The starting design is a 76-residue minibinder with three strands and two helices at its interface: MLDVKIKSLTEHDGELFVVFRFGDDFIYQPAELFKKFILKTIEEESKGEYKFTDDEKEFIKEAKKMIKRIERRLKR

Its target is a cupin domain-containing protein from Actinomycetes, possibly one domain of a longer chain: MPGSVLRLSDSQSVEIRACTAEALELCSAWAPSGSPPPRHWHPRQSERFRVTGGELTVELDGARRVLTEGEEIDVPACTVHRMWNAGAVPATAAWTVRPPLRTTEMFRAVDAGLGPLRAVLLLARFRAEYRIGPVPRRRRTR

The predicted pose of the binder on its target:
């Protein structure tokens, strides 16, 4: 389903560029003047973002950076993070998820719309891909 | 009969979460988002845009109790 645009929130959409067994490649777009989304983490996936236009605010383990065009960031598994565009112009990035797991299915479910029960059931269904709240202590280094 | 049950309200790193039980797992949602979603769904049902099943009616009943807990916690 390359070429499909999926809405992840009021301010973020993605286009699926490719999906292999090893990686999901996306192009993500953020509307300007966005607010910070919920903090989250991925138990079994790493991510890489490369900004291709505008500016992207990234919070990674509580540390905040603003990335501009050409800049990249890696998000390891079990790392609390969030991203948004606080700037005045649209932001875009190349986004790679390794391994894909069921992330495309999760994005399609979000794009299809959620009621409050469906939102909780989605979090339960995709708990291998997407988690909110504290990282379990076993996954932290001393 | 929903497989997900509202379990508790907890704070971590200054942020308040509703905790749900799903089988042997615990699922977290930010408390403000939970409240927002529940209130929106109640509004939709009152307008005839959504109809609750019996299981959803029970969930909403518990969700209203949790919203009151969230509101008390935010008053401090």
């Amino acid at each position: 389903m390359p070429g499909s645009v999926l809405r992840l929130s009021d301010s973020q959409s993605v286009e699926i560029r490719a999906c292999t067994a090893e990686a999901l490649e996306l192009c993500s777009a953020w509307a300007p003047s966005g607010s910070p989304p919920p903090r989250h983490w991925h138990p079994r996936q790493s991510e890489r973002f490369r900004v291709t236009g505008g500016e992207l605010t990234v919070e990674l383990d509580g540390a905040r950076r603003v990335l501009t065009e050409g800049e990249e960031i890696d998000v390891p598994a079990c790392t609390v993070h969030r991203m948004w565009n606080a700037g005045a112009v649209p932001a875009t990035a190349a986004w790679t998820v390794r391994p894909p797991l069921r992330t495309t299915e999760m994005f399609r479910a979000v794009d299809a719309g959620l009621g409050p029960l469906r939102a909780v059931l989605l979090l339960a269904r995709f708990r291998a891909e997407y988690r909110i709240g504290p990282v379990p202590r076993r996954r932290r280094t001393r | 009969m929903l497989d997900v049950k509202i379990k508790s309200l907890t704070e971590h790193d200054g942020e308040l979460f509703v905790v749900f039980r799903f089988g042997d797992d615990f699922i977290y949602q930010p408390a403000e988002l939970f409240k927002k979603f529940i209130l929106k769904t109640i509004e939709e049902e009152s307008k005839g845009e959504y109809k609750f099943t019996d299981d959803e009616k029970e969930f909403i009943k518990e969700a209203k109790k949790m919203i009151k807990r969230i509101e008390r916690r935010l008053k401090r």

The binder sits mainly against a largely hydrophobic helical stretch of the target, Pro116 to Arg127, and the loop from Arg131 to Pro134. Residues numbered above 76 are always the target's, and mutations are always the binder's. Each round is compared with the parent, the best design so far. All structures and outcomes here are computed, with nothing measured.

Q: Phe59, in the second helix, rests on the target's Leu117. What happens to binding with Phe59Ile?

A: Predicted binding gets much weaker. Ile59 only grazes Leu117, and the binder's Val4 loses Val120. A short side chain branched near the backbone may suit this helix poorly.

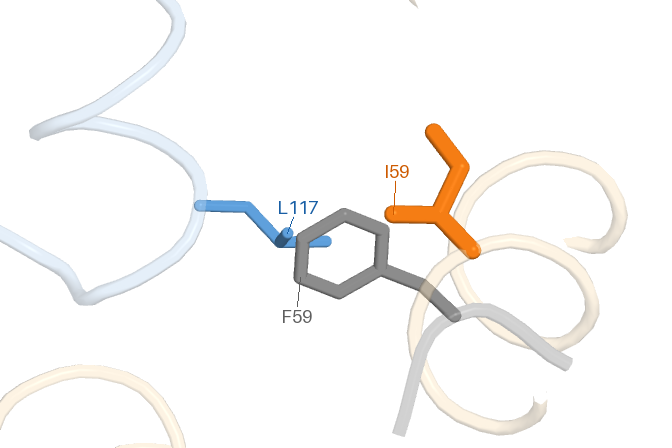
Phe59Ile beside Leu117, with the old side chain gray, the new one orange and target residues blue. Only one of the repeated predictions is pictured each time, with dashes for its possible hydrogen bonds; the text counts only contacts that most of the models share.

Q: Pro30, in the third strand, touches the target's Ile132. Would Pro30Val tighten or loosen the grip?

A: Loosen it greatly, in the prediction, leaving no reliable placement. Proline's ring may hold the backbone in a shape the interface needs.

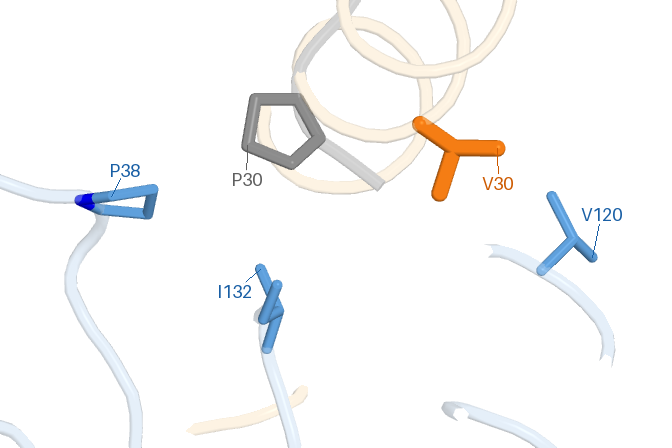
Pro30Val overlaid on the parent's pose, with target Pro38, Val120 and Ile132.

Q: What is the expected outcome of Phe59Met, again replacing the ring on Leu117?

A: Probably improved binding, and this becomes the parent. Met59 keeps the Leu117 contact. Its flexible, unbranched chain may settle more easily, though the contacts alone don't explain the gain.

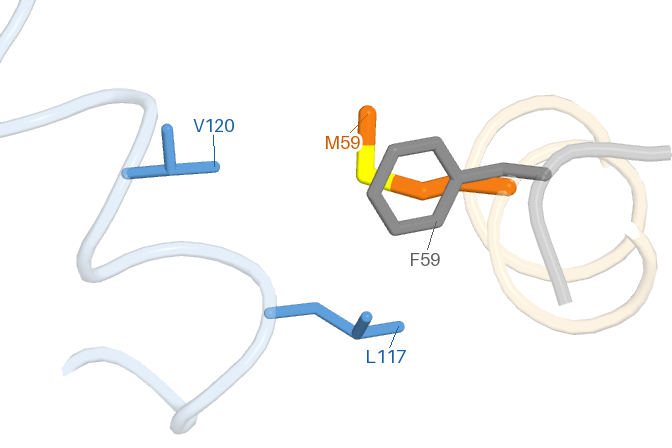
Phe59Met with target Leu117 and Val120.

Q: Asp25 forms salt bridges with the target's Arg127 and Arg131, Phe37 covers Pro116 and Ala119, and Glu56 meets Leu117. Is Asp25Gly + Phe37Leu + Glu56Gln better, worse or equivalent?

A: A worse binder, as modelled. Gly25 makes no lasting contact, Leu37 only brushes its partners, and Gln56 stays on Leu117. Lost charge pairing and thinner packing could both contribute.

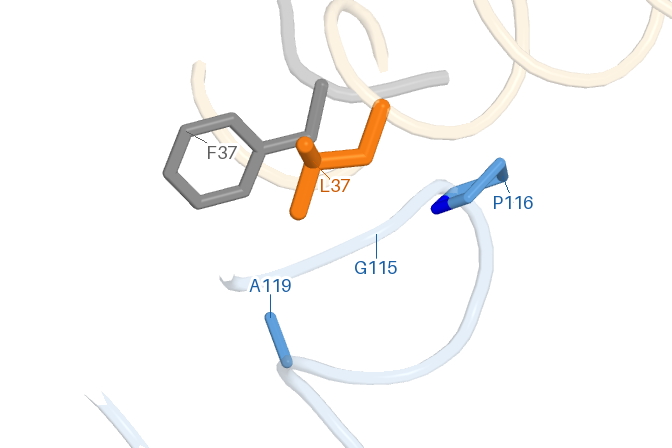
Phe37Leu with target Gly115, Pro116 and Ala119.

Q: What happens with Phe37Asn alone, replacing the first helix's ring over Pro116 and Ala119?

A: Predicted binding gets weaker. Asn37 just reaches Ala119 and leaves Pro116, although the binder's Leu2 gains Leu117. A small polar amide is probably poor cover for this nonpolar patch.

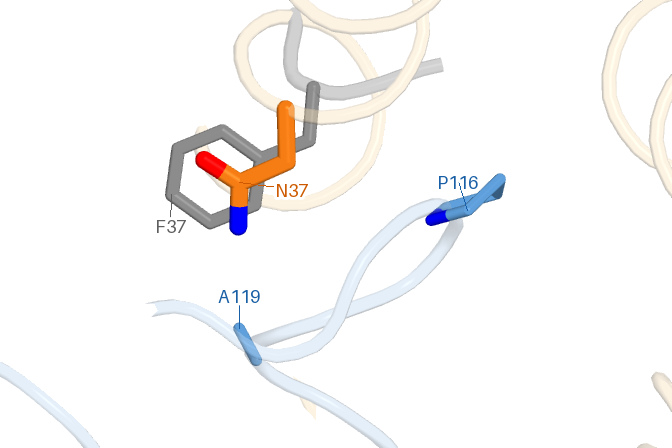
Phe37Asn with target Pro116 and Ala119.

Q: Phe20, in the second strand, lies against the target's Val120. Would Phe20Ile tighten or loosen the grip?

A: Loosen it sharply, by prediction, and the binder's position becomes uncertain. Isoleucine is hydrophobic too, so the ring's reach and shape probably matter.

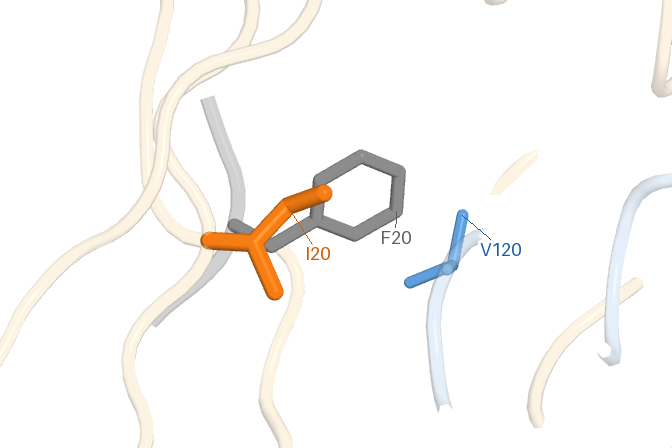
Phe20Ile with target Val120.

Q: Leu2 grazes the target's Leu121, Phe17 sits on Ile132 and Gly133, and Phe37 covers Pro116 and Ala119. What is expected of Leu2Ile + Phe17Asn + Phe37Ile?

A: Probably much diminished binding, with no dependable docking. Removing two rings may strip too much nonpolar surface, but no single mutation can be blamed.

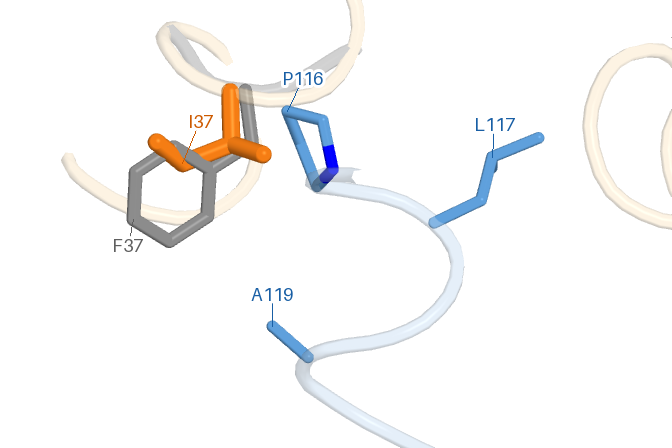
Phe37Ile overlaid on the parent's pose, with target Pro116, Leu117 and Ala119.

Q: Leu2 skims Leu121, Tyr28 lies on the target's Gly133 and Pro134, and Met59 meets Leu117. How does Leu2Val + Tyr28Phe + Met59Ile compare?

A: A worse binder, as computed. Phe28 adds Ile132 and the binder's Met1 finds Leu121, but Val2 and Ile59 hold nothing consistently. Ile59 is a suspect, given the first round, though it isn't isolated here.

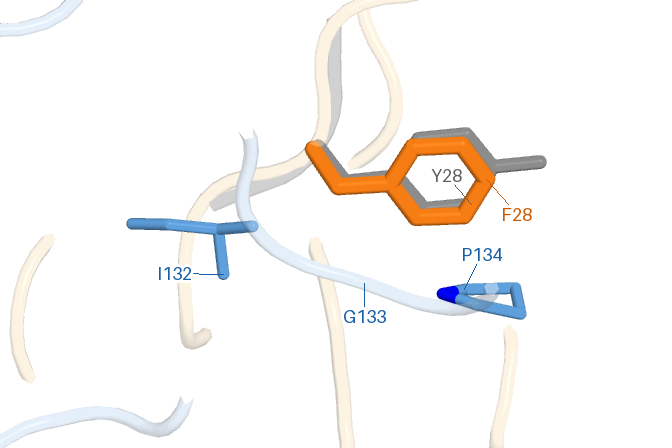
Tyr28Phe with target Ile132, Gly133 and Pro134.

Q: Ile27, in the third strand, nestles against the target's Leu123, Ala124 and Arg127. What happens with Ile27Val?

A: Predicted binding gets far weaker. Val27 loses Arg127 and hardly reaches the others. Being one carbon shorter apparently leaves a gap in a snug site.

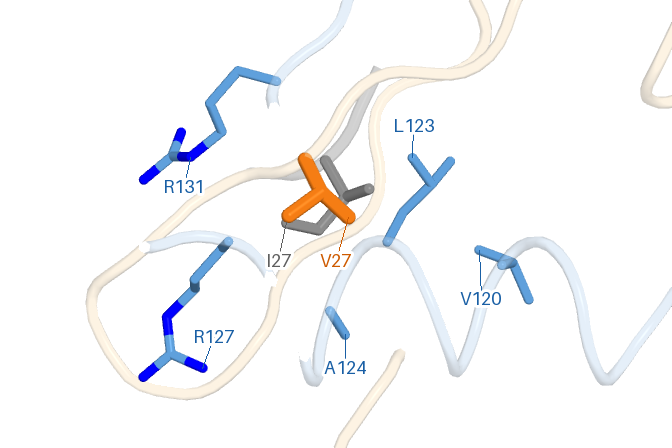
Ile27Val with target Val120, Leu123, Ala124, Arg127 and Arg131.

Q: Met59 leans on Leu117. Would Met59Gln tighten or loosen the grip?

A: Likely neither in the model, so the parent stays. Gln59 has no persistent target contact, suggesting that touching Leu117 from here is dispensable. Like methionine and unlike isoleucine, glutamine is comfortable in a helix.

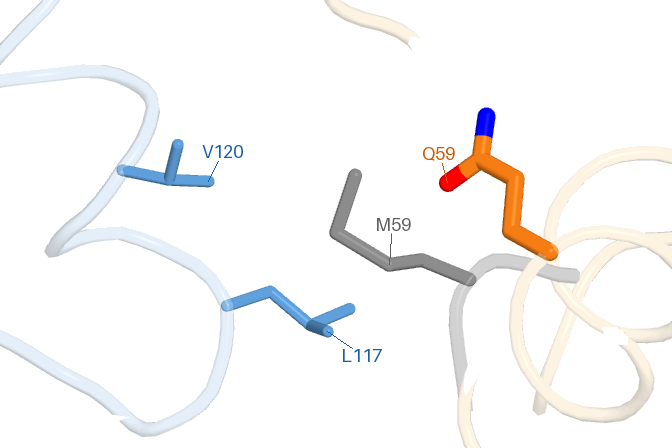
Met59Gln with target Leu117 and Val120.

Q: Gln29, in the third strand, touches the target's Leu123. What is the expected outcome of Gln29Tyr?

A: Probably improved binding, and the mutation is carried forward. Tyr29 spans Ala119, Val120 and Leu123, while the binder's Phe37 gives up Ala119. The broad ring likely covers this nonpolar helix face better than an amide does.

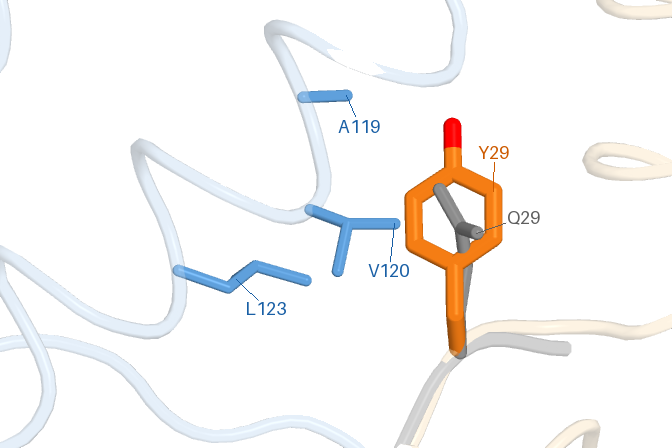
Gln29Tyr with target Ala119, Val120 and Leu123.

Q: Glu15, in the second strand, forms a salt bridge with the target's Arg39. Is Glu15Ile better, worse or equivalent?

A: A worse binder, as predicted. Ile15 only brushes Arg39 and cannot pair with its charge, which plausibly explains the loss.

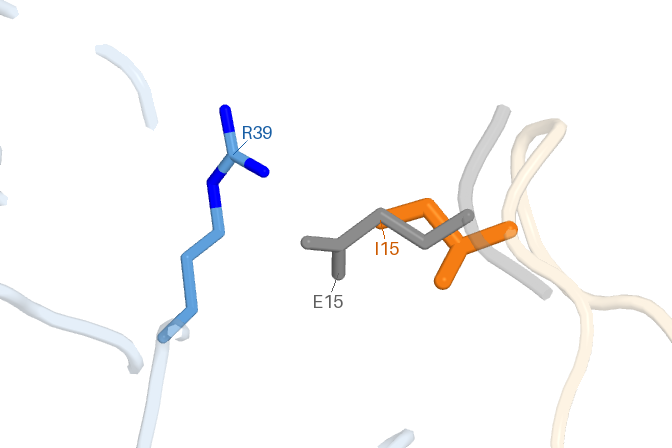
Glu15Ile with target Arg39.

Q: Leu2 skims Leu117 and Leu121, Phe20 meets Val120, and Phe22 rests on Ala124 and Arg127. What happens with Leu2Met + Phe20Trp + Phe22Leu?

A: Modelled binding gets weaker. Trp20 and Leu22 keep their partners and Met2 grazes Leu121, but the binder's Val4 loses Val120 and Leu121, and Asp25 stops packing against Arg127. Bulky tryptophan might displace its neighbors, though the causes can't be separated.

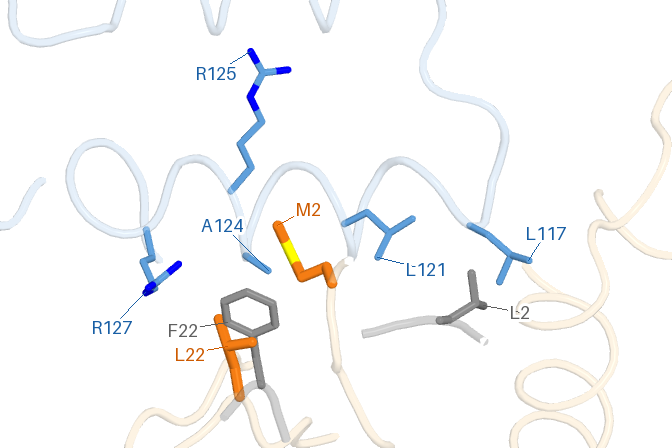
Phe22Leu + Leu2Met with target Leu117, Leu121, Ala124, Arg125 and Arg127.

Q: Phe22 touches Ala124 and Arg127, Met59 touches Leu117, and Lys64, in the second helix, has no regular target partner. Would Phe22Val + Met59Phe + Lys64Arg tighten or loosen the grip?

A: Tighten it, by prediction, and all three enter the parent. Val22 keeps only Arg127, Phe59 now spans Leu117, Val120 and Leu121, and Arg64 still has no partner. Leu2 gains Arg125, Ile27 gains Arg131 and Tyr28 gains Ile132. Val4 loses Val120, and both Glu15's salt bridge and Phe26's backbone hydrogen bond to Arg131 disappear. The binder seems to reseat, perhaps favoring the ring at 59 that methionine beat earlier, but no mutation earns the credit alone.

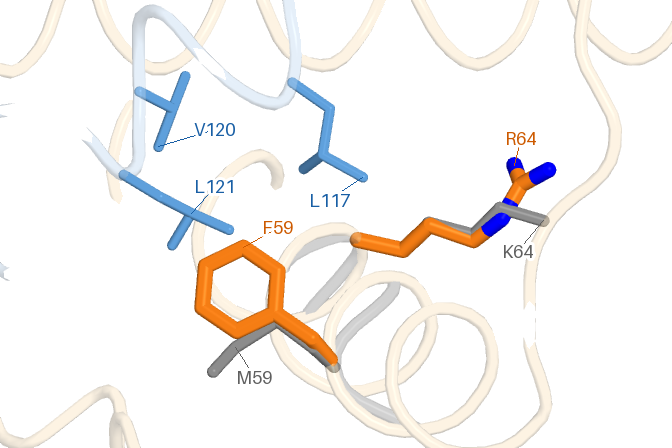
Met59Phe + Lys64Arg, with the old binder overlaid on the new pose, near target Leu117, Val120 and Leu121.

Q: Val4, in the binder's opening loop, sits on the target's Leu121. What is expected of Val4Ile?

A: Probably much diminished binding. Ile4 only skims Val120, Leu121 and Ala124. Leu2 loses Arg125, Thr41 loses Leu117 and Phe59 loses Leu121. The extra carbon may wedge the surfaces apart.

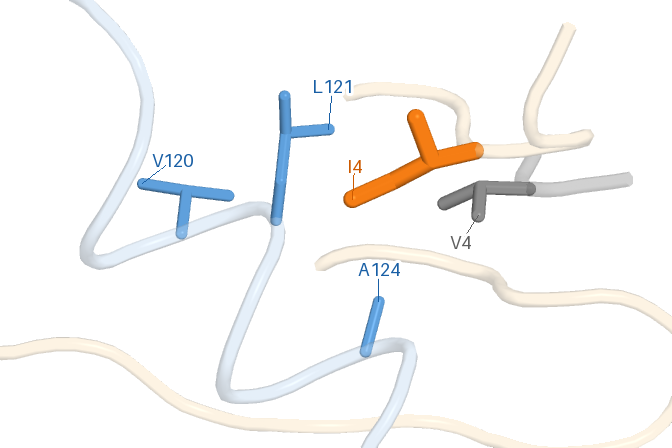
Val4Ile with target Val120, Leu121 and Ala124.

Q: Ile27 contacts Leu123, Ala124, Arg127 and Arg131, Tyr28 lines Ile132 to Pro134, and Phe37 covers Pro116, Ala119 and Val120. How does Ile27Asp + Tyr28Ser + Phe37Trp compare?

A: A far worse binder, as computed, with no trustworthy placement. Small polar residues probably strip the strand's packing surface, and tryptophan may crowd its site, but their shares are unknown.

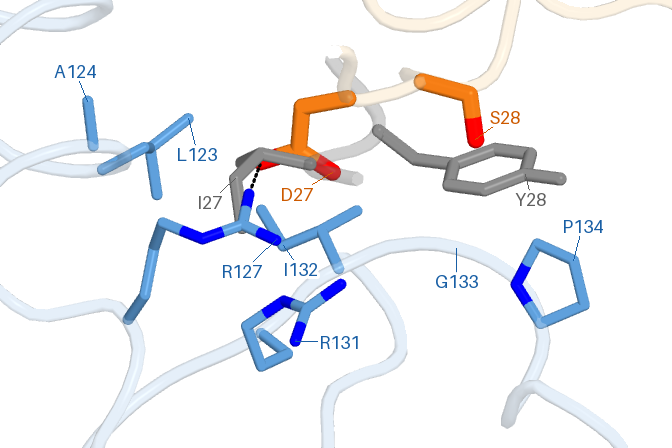
Ile27Asp + Tyr28Ser with target Leu123, Ala124, Arg127 and Arg131 to Pro134.

Q: What happens with Ile27Leu, at that same site among Leu123, Ala124, Arg127 and Arg131?

A: Predicted binding gets much weaker. Leu27 keeps the others but misses Leu123. The binder's Phe17 and Tyr28 lose Ile132, and Leu2 loses Arg125. With valine also faring badly, the site seems to need isoleucine's branching as well as its size.

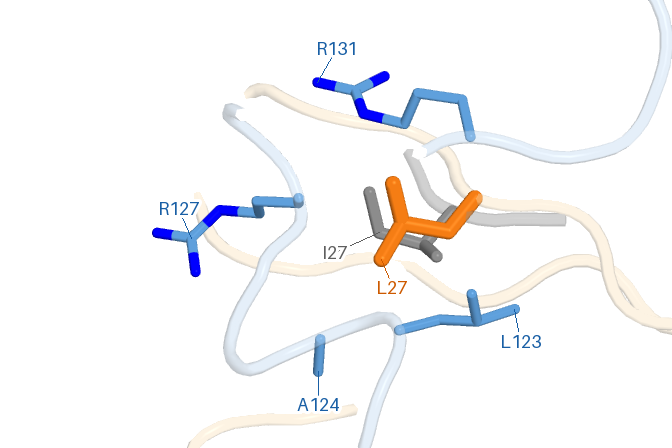
Ile27Leu with target Leu123, Ala124, Arg127 and Arg131.

Q: Tyr29 covers Ala119, Val120 and Leu123, and now hydrogen-bonds to Ala119's backbone. Would Tyr29Gln tighten or loosen the grip?

A: Loosen it, in the model. Gln29 retains only Leu123. Phe26 regains its bond to Arg131 and the binder's Tyr50 meets Pro116, but Leu2 loses Arg125, Val4 loses Leu121 and Phe17 loses Ile132. The reversal supports tyrosine contributing in its own right.

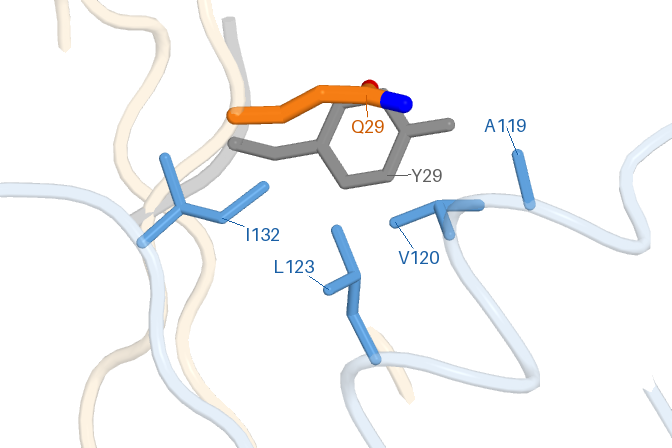
Tyr29Gln with target Ala119, Val120, Leu123 and Ile132.

The best design overall carries Phe22Val + Gln29Tyr + Lys64Arg, with position 59 back at phenylalanine. It is predicted to bind far better than the start, through a confidently modelled interface: MLDVKIKSLTEHDGELFVVFRVGDDFIYYPAELFKKFILKTIEEESKGEYKFTDDEKEFIKEARKMIKRIERRLKR

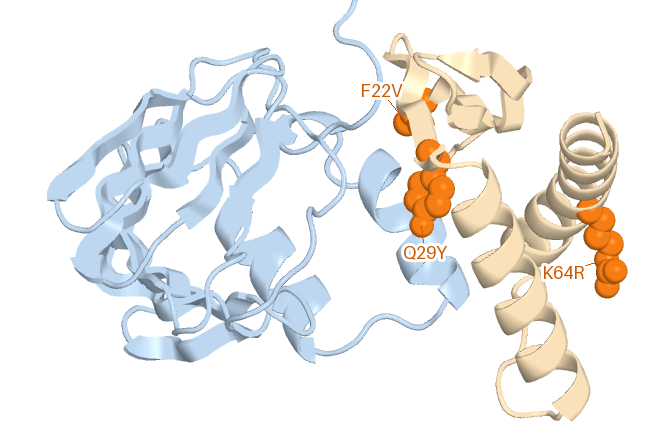
The final complex, target pale blue and binder pale orange, with side chains that differ from the start as orange spheres.

The predictions favor closely fitted nonpolar cover for the target's helical stretch. That means isoleucine at binder position 27 against Leu123 and Ala124, tyrosine at 29 across Ala119 to Leu123, phenylalanine at 20 on Val120 and at 37 by Pro116, and a compact valine at 4 on Leu121. Position 59, by Leu117, accepts phenylalanine, methionine or glutamine, depending on its surroundings.

Along the target's loop, the predictions favor Pro30, and the best design keeps rings at 17 and 28 and Asp25 paired with Arg127 and Arg131, though those three were changed only in combinations. Glutamate beats isoleucine at 15, yet its salt bridge appears dispensable.

The changes to avoid are isoleucine at 4, 20 or 59, valine at 30, and small polar residues in place of contacting rings. Even valine or leucine at 27 carries a large predicted cost, so this target appears to want shape as much as hydrophobicity.